# Nanobody substitutions against ribosomal protein uL29

The target was large ribosomal subunit protein uL29.

Target sequence: MKPDEIRKMTKEERLRRLNELRLELIKLRMQARVGTLTNTARIRNIKRDIARILTIMREEELGISRK

Starting nanobody (VHH), numbered sequentially along the chain: QVQLQESGGGLVAAGGSLRLSCAASGNNLGILVAGWYRQAPGKERELVASINRDGDTRYADSVKGRFTISRDNAKNTVYLAMASLKPEDTAVYYCAAFIPNLDDDDDPFGLDKLYWGQGTQVTVSS

Modelled complex:
């Protein structure tokens, strides 16, 4: 997910996407715990997408300007 | 567990310089957005400087040109370089950071968490 796509999203869309990503992360972590996870890169990619969405939301809260 | 450890405070003469450090430890993706806050006795805590993952910054008007916030992503550390210090800069300085909490099974739908350091005293003598 690209930062520019996230910046165009509404607050509601960002929260919905975060919820979807966190639900998938929970599922994948359970699969890893029981030894059935096959795509370990997916966990890393989900964490990265969550971090990007949260970063943009916190930048907007703290008034940080991007150029 | 995520923890912030501040260092670098102390006593300095007016016109002097200090460099504060804030190191994050724990199992995380690193600091998303961080800030340095300060609180002088009898005053409300104020945001002094903030920085995002890409190095974009914001400063309070009272410190522009004198303070520089920076970060080292490899060390998961945020710095505040303070120059041309004035007695008015005397305060307890706090590091705060938004850090993803992706390992918290008790709150699987939680957003990132805001973490605070314990504070470090900066005293500028005239």
């Amino acid at each position: 997910m690209k930062p520019d796509e996230i910046r165009k999203m509404t607050k509601e869309e960002r929260l919905r996407r975060l919820n979807e990503l966190r639900l998938e992360l929970i599922k994948l972590r359970m699969q890893a715990r029981v030894g059935t996870l096959t795509n370990t890169a997916r966990i890393r990619n989900i964490k990265r997408d969550i971090a990007r969405i949260l970063t943009i939301m916190r930048e907007e809260e703290l008034g940080i300007s991007r150029k | 567990q995520v923890q912030l450890q501040e260092s670098g405070g102390g006593l300095v003469a007016a016109g002097g310089s200090l460099r504060l450090s804030c190191a994050a430890s724990g199992n995380n993706l690193g600091i998303l957005v961080a800030g340095w806050y300060r609180q002088a006795p009898g005053k409300e805590r104020e945001l002094v400087a903030s920085i995002n993952r890409d190095g974009d910054t914001r400063y309070a008007d009272s410190v522009k040109g004198r303070f520089t916030i920076s970060r080292d992503n490899a060390k998961n550390t945020v710095y505040l370089a303070m120059a041309s210090l004035k007695p008015e800069d005397t305060a307890v300085y706090y590091c705060a950071a938004f850090i993803p909490n992706l390992d918290d099974d008790d709150d699987p739908f939680g957003l990132d968490k805001l973490y605070w350091g314990q504070g470090t005293q900066v005293t500028v003598s005239s």

All structures and binding outcomes here were predicted by computer modelling, and none was measured.

Variant 1. Substituting R to E at position 53, in the binder's CDR2, gave a predicted loss in binding. R53 had no consistent contact with the target, and the variant could not be placed reliably, so the contacts did not explain the loss. The starting design remained the parent sequence.

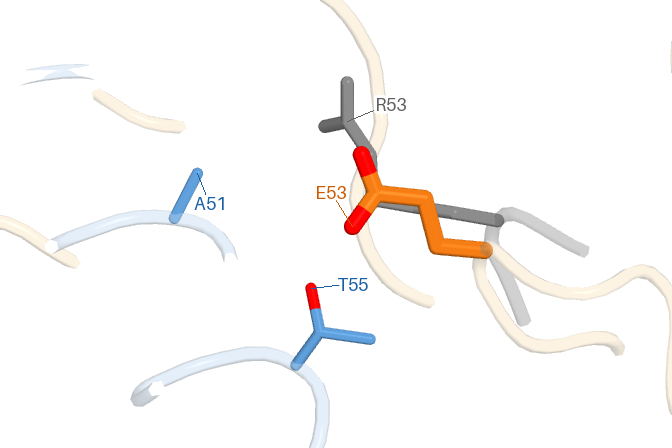
R to E at position 53, overlaid on the parent's pose, with the old side chain in gray, the new one in orange and target A51 and T55 in blue. These views use one predicted model apiece and draw its polar contacts as dashes; a bond that most other predictions lack is treated as absent in the text.

Variant 2. With D to E at position 54 (CDR2) and L to P at position 102 (CDR3), the nanobody was predicted to bind worse. Binder D54 had formed a salt bridge with target R66, while L102 had rested against target K47 and I50 and made a backbone hydrogen bond to R29. The new interface was uncertain, and either a longer acid or a rigid proline could have been responsible.

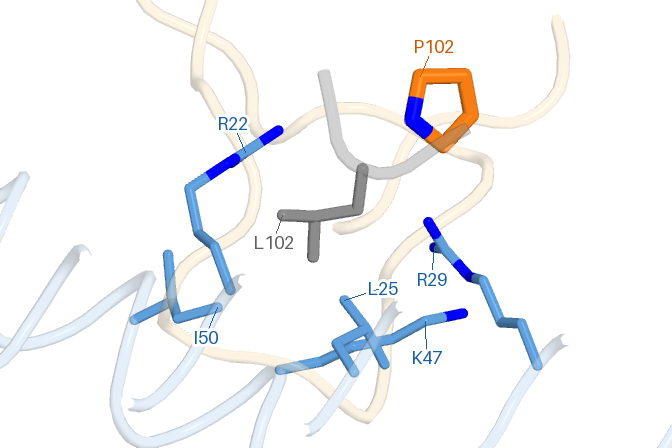
L to P at position 102, overlaid on the parent's pose near target R29, K47 and I50.

Variant 3. The predicted effect of V to I at position 33 (CDR1) with P to N at position 100 (CDR3) was negative. V33 had nestled among target T55, R58 and L62, whereas P100 had only grazed target A51. No dependable complex emerged. Crowding at position 33 and a looser CDR3 were both plausible causes.

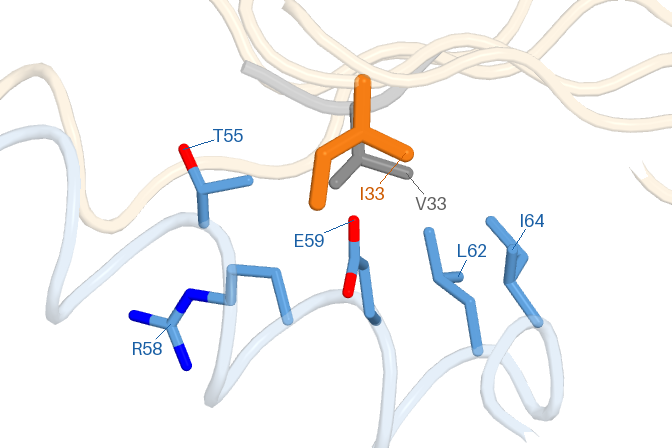
V to I at position 33, with target T55, R58 and L62.

Variant 4. Changing L to I at position 111 (CDR3) was predicted to diminish binding. L111 had made a hydrophobic contact with target L54, and the variant's binding geometry was unresolved. Since the two side chains are the same size, isoleucine's branch next to the backbone may have suited the loop less well.

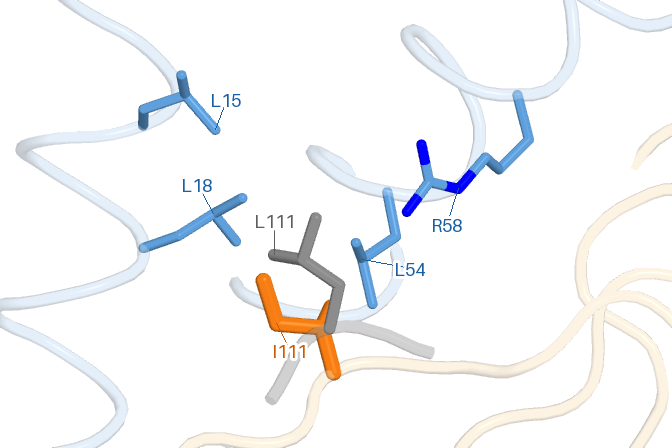
L to I at position 111, with target L15, L18, L54 and R58.

Variant 5. The nanobody carrying D to R at position 54 was expected to be a weaker binder. Its placement was uncertain, but the charge reversal presumably replaced the salt bridge to target R66 with repulsion between two arginines.

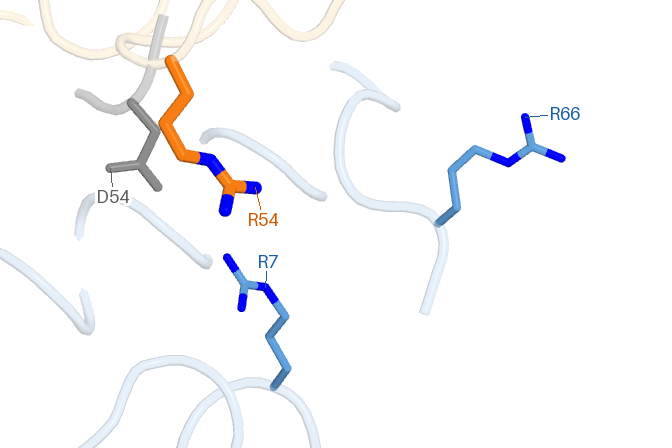
D to R at position 54, with target R7 and R66.

Variant 6. Combining R to E at position 53 with N to H at position 101 and P to Q at position 108, both in CDR3, produced a predicted loss. Of the original residues, only P108 had steadily engaged the target, touching I26 and hydrogen bonding to R22 through its backbone. The new contacts could not be established. The substitution at 53 had already been unfavorable alone, so little could be concluded about the other two.

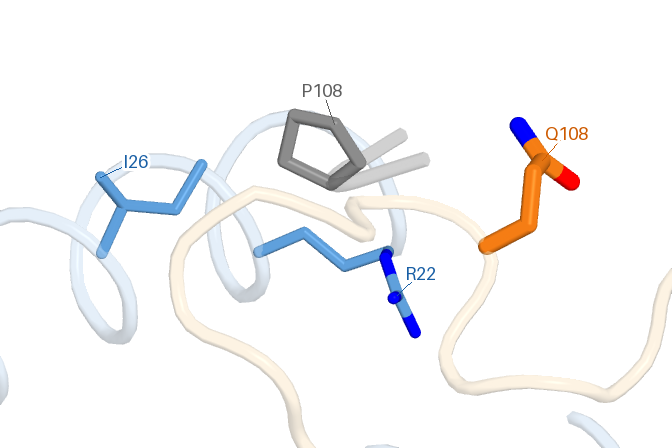
P to Q at position 108, overlaid on the parent's pose near target R22 and I26.

Variant 7. On its own, L to Q at position 102 had a negative predicted effect. Modelling yielded no trustworthy arrangement for the variant. A polar amide was probably a poor replacement for leucine against target I50 and the hydrocarbon stem of K47.

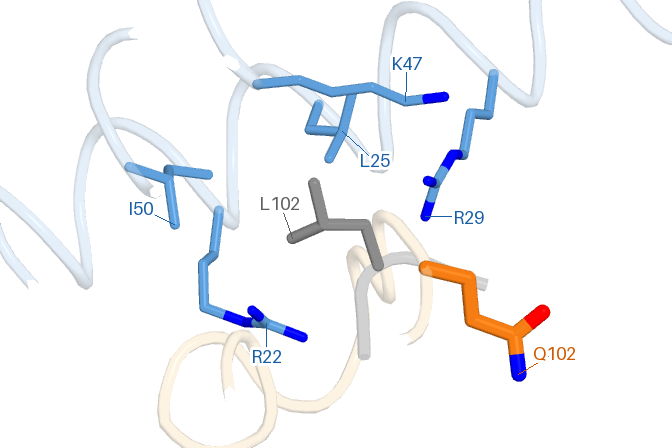
L to Q at position 102, overlaid on the parent's pose near target R29, K47 and I50.

Variant 8. Pairing D to E at position 54 with F to H at position 98 (CDR3) was predicted to diminish binding. D54 had paired with target R66, and the ring of F98 had lain against target R58. Histidine, smaller and more polar, may have covered that arginine less well, but the complex was uncertain and neither substitution was tested alone.

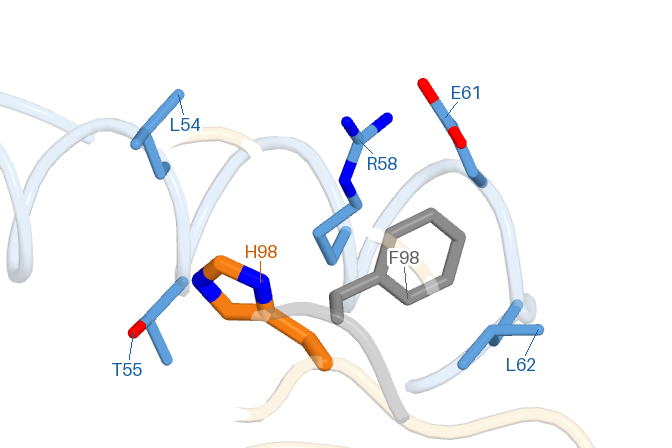
F to H at position 98, with target R58, E61 and L62.

Variant 9. Substituting L to K at position 32 (CDR1) and L to W at position 111 left predicted binding essentially unchanged. K32 only brushed target T55, where leucine had sat snugly. W111 traded the contact with target L54 for L25, K47 and I50, and binder L102 picked up target A51. These changes may have offset each other, and the parent sequence was retained.

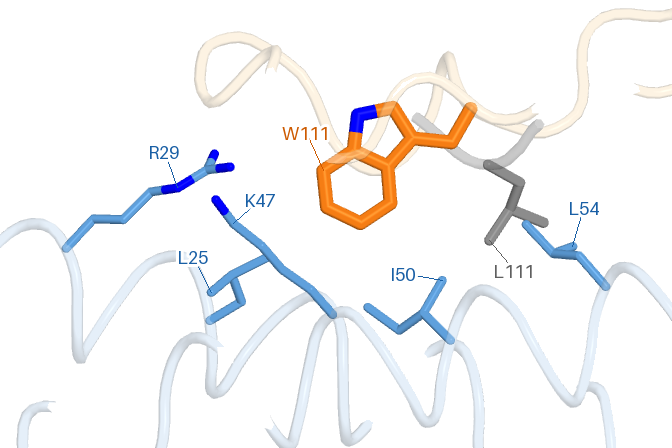
L to W at position 111, with the old binder overlaid on the new pose near target L25, K47, I50 and L54.

Variant 10. A design with L to Y at position 29 (CDR1), D to L at position 107 (CDR3) and L to G at position 111 was predicted to bind worse. Binder L29 had scarcely reached target A51, and D107 had no lasting partner. Removing the side chain that met target L54 from position 111 was one possible cause, although no reliable structure was available to check it.

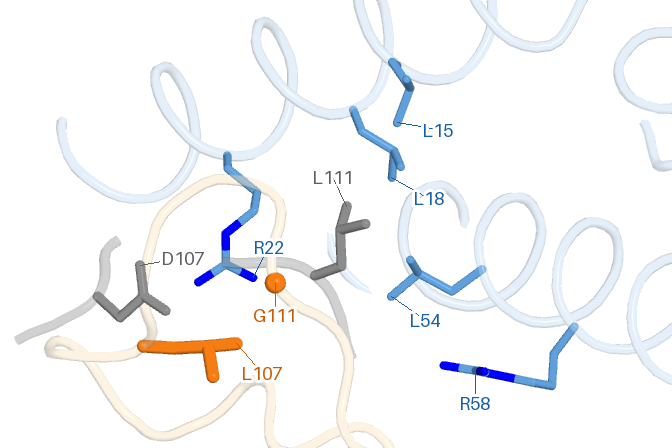
L to G at position 111 and D to L at position 107, with target R22, L54 and R58.

Variant 11. Two CDR3 substitutions, L to R at position 102 and G to L at position 110, brought a predicted loss. The variant's position on the target was unclear. Arginine may have been repelled by target K47, and leucine added bulk where G110 had lightly touched target R22.

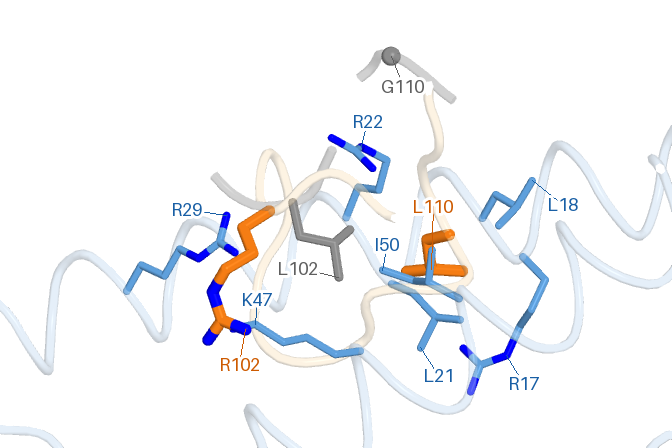
L to R at position 102 and G to L at position 110, overlaid on the parent's pose near target R22, K47 and I50.

Variant 12. Changing L to W at position 102 was predicted to boost binding, and this variant became the parent sequence. W102 kept the contacts with target K47 and I50 and the backbone hydrogen bond to R29, and also reached L25 and A51. The broad indole ring probably covered this largely nonpolar patch more fully. That apparently outweighed changes elsewhere: binder R53 and D56 came near like charges on target R52 and E59, respectively, while binder N52 lost its contact with target I64, and P108 its close fit against target I26.

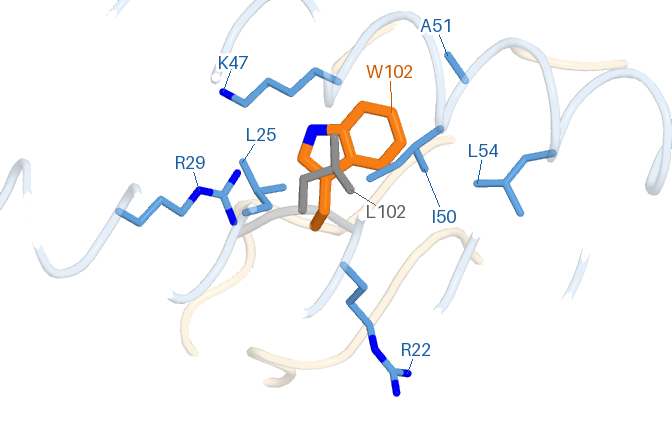
L to W at position 102, with target L25, R29, K47, I50 and A51.

Variant 13. Adding N to G at position 52 (CDR2) and F to Y at position 109 (CDR3) gave a predicted gain, and both were carried forward. N52 had touched target T55 and hydrogen bonded to E59, whereas G52 only skimmed E59 and I64. Y109 stayed against target I26 but lacked the backbone hydrogen bond F109 had made to R22. Binder S50 gained contact with target L62, perhaps because glycine let CDR2 settle differently. With hydrogen bonds lost, the contacts did not readily explain the gain.

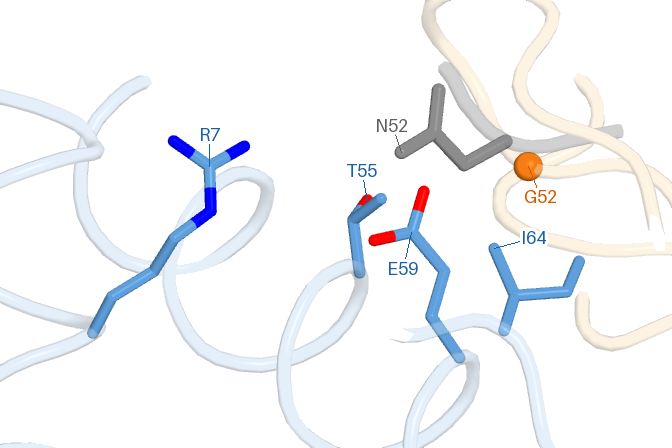
N to G at position 52, with target T55, E59 and I64.

Variant 14. The predicted effect of D to Q at position 54, R to G at position 58 (CDR2) and F to Y at position 98 was positive, and all three entered the parent sequence. D54 had by then lost its salt bridge and, like its replacement, merely grazed target E59. G58 gave up most of the arginine's contact with target G63 and I64. Y98 remained against target R58 and exchanged L62 for E61, with which it formed a hydrogen bond. Tyrosine's hydroxyl offered a plausible explanation, but its contribution was not isolated.

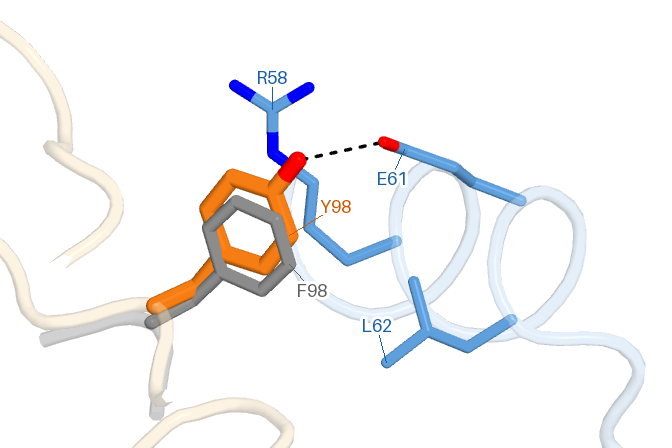
F to Y at position 98, with target R58, E61 and L62.

Variant 15. Substituting L to I at position 29 was predicted to be about neutral. Neither side chain made a consistent target contact from this CDR1 position, and the substitution was not kept.

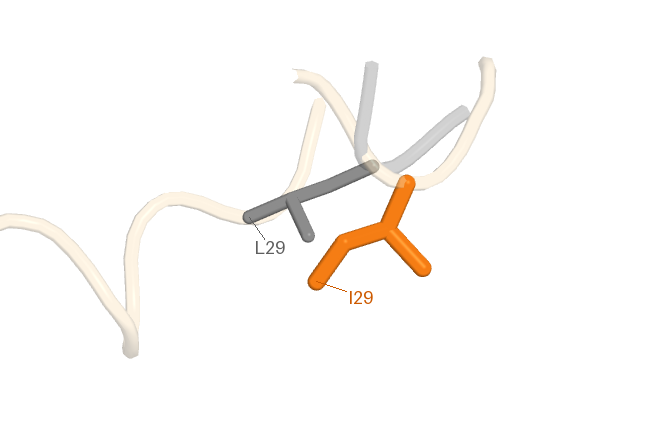
L to I at position 29, with no target residue close enough to be drawn.

Variant 16. With W to L at position 102, the nanobody was expected to be a much weaker binder. Leucine preserved the contacts with target K47, I50 and R29 but lost L25 and A51, and renewed contact between binder P108 and target I26 did not compensate. This single reversion supported the inference that the larger ring's reach mattered. W102 stayed in the parent sequence.

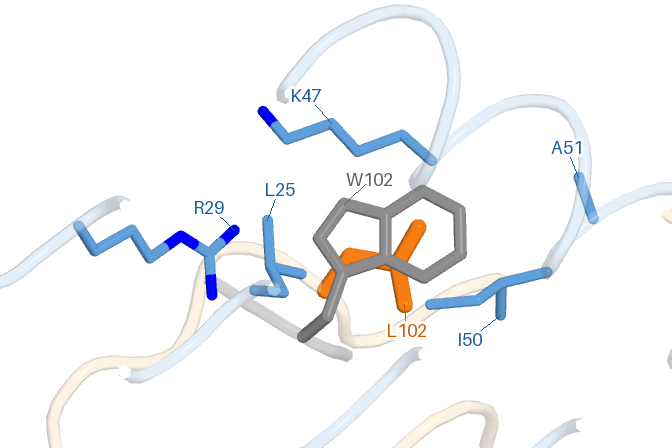
W to L at position 102, with target L25, R29, K47, I50 and A51.

Variant 17. A design with G to I at position 30 (CDR1) and P to D at position 108 was predicted to bind better, and both substitutions were kept. Position 30 had no steady target contact before or after, and D108 lost proline's faint contacts with target I26 and R29. Elsewhere, binder D104 settled against target R29 and gained backbone hydrogen bonds to R29 and R33. W102 lost its contact with target L25 and its hydrogen bond to R29, and Y98 sat less closely against target E61. Removing proline may have let CDR3 rearrange, though a contribution from I30 could not be excluded.

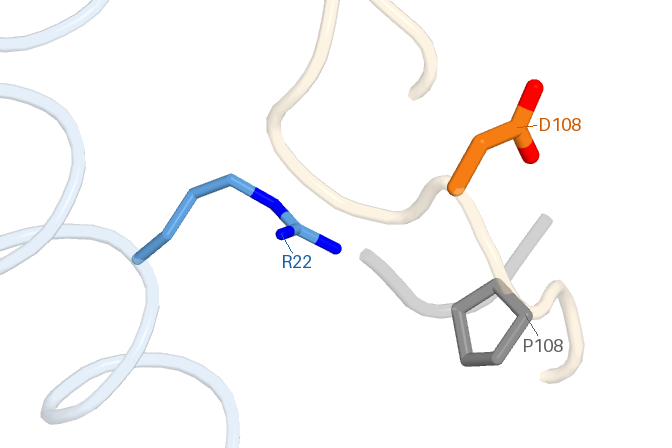
P to D at position 108, with target R22.

Variant 17 was the best design overall, with a confidently modelled interface and a large predicted gain over the start.

Final sequence: QVQLQESGGGLVAAGGSLRLSCAASGNNLIILVAGWYRQAPGKERELVASIGRQGDTGYADSVKGRFTISRDNAKNTVYLAMASLKPEDTAVYYCAAYIPNWDDDDDDYGLDKLYWGQGTQVTVSS

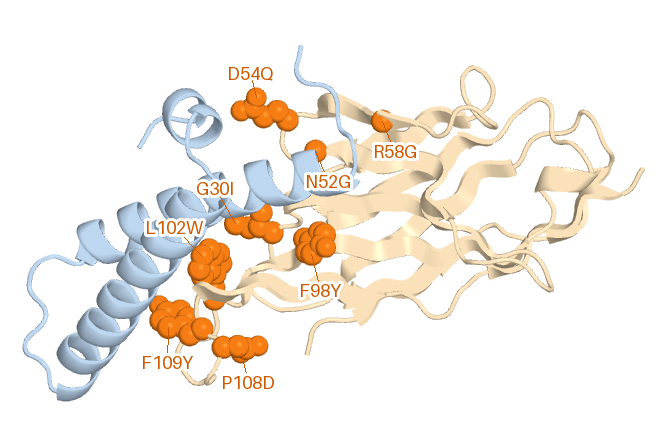
The final complex, with the target in pale blue, the binder in pale orange and the side chains that differ from the start as orange spheres.

The predictions most clearly favored a large aromatic side chain at binder position 102, against target K47 and I50. The best design also placed tyrosines at 98, beside target R58 and E61, and at 109, against target L25, R29 and K47. Its acidic CDR3 residues met target arginines: D105 and D112 formed salt bridges with R33 and R58, respectively, while D104 and D106 made backbone hydrogen bonds to R29. Among its hydrophobic residues, L32 met target A51 and L54, V33 met T55, R58 and E59, framework L47 met L62, and L111 met R22. In CDR2, S50 and R53 added hydrogen bonds to target L62 and E59. Many of these preferences rested on modelled contacts or combined substitutions alone.

Single substitutions gave firmer evidence on what to avoid. The predictions disfavored glutamine or a return to leucine at binder position 102, charge reversal at 53 or 54, and isoleucine at 111.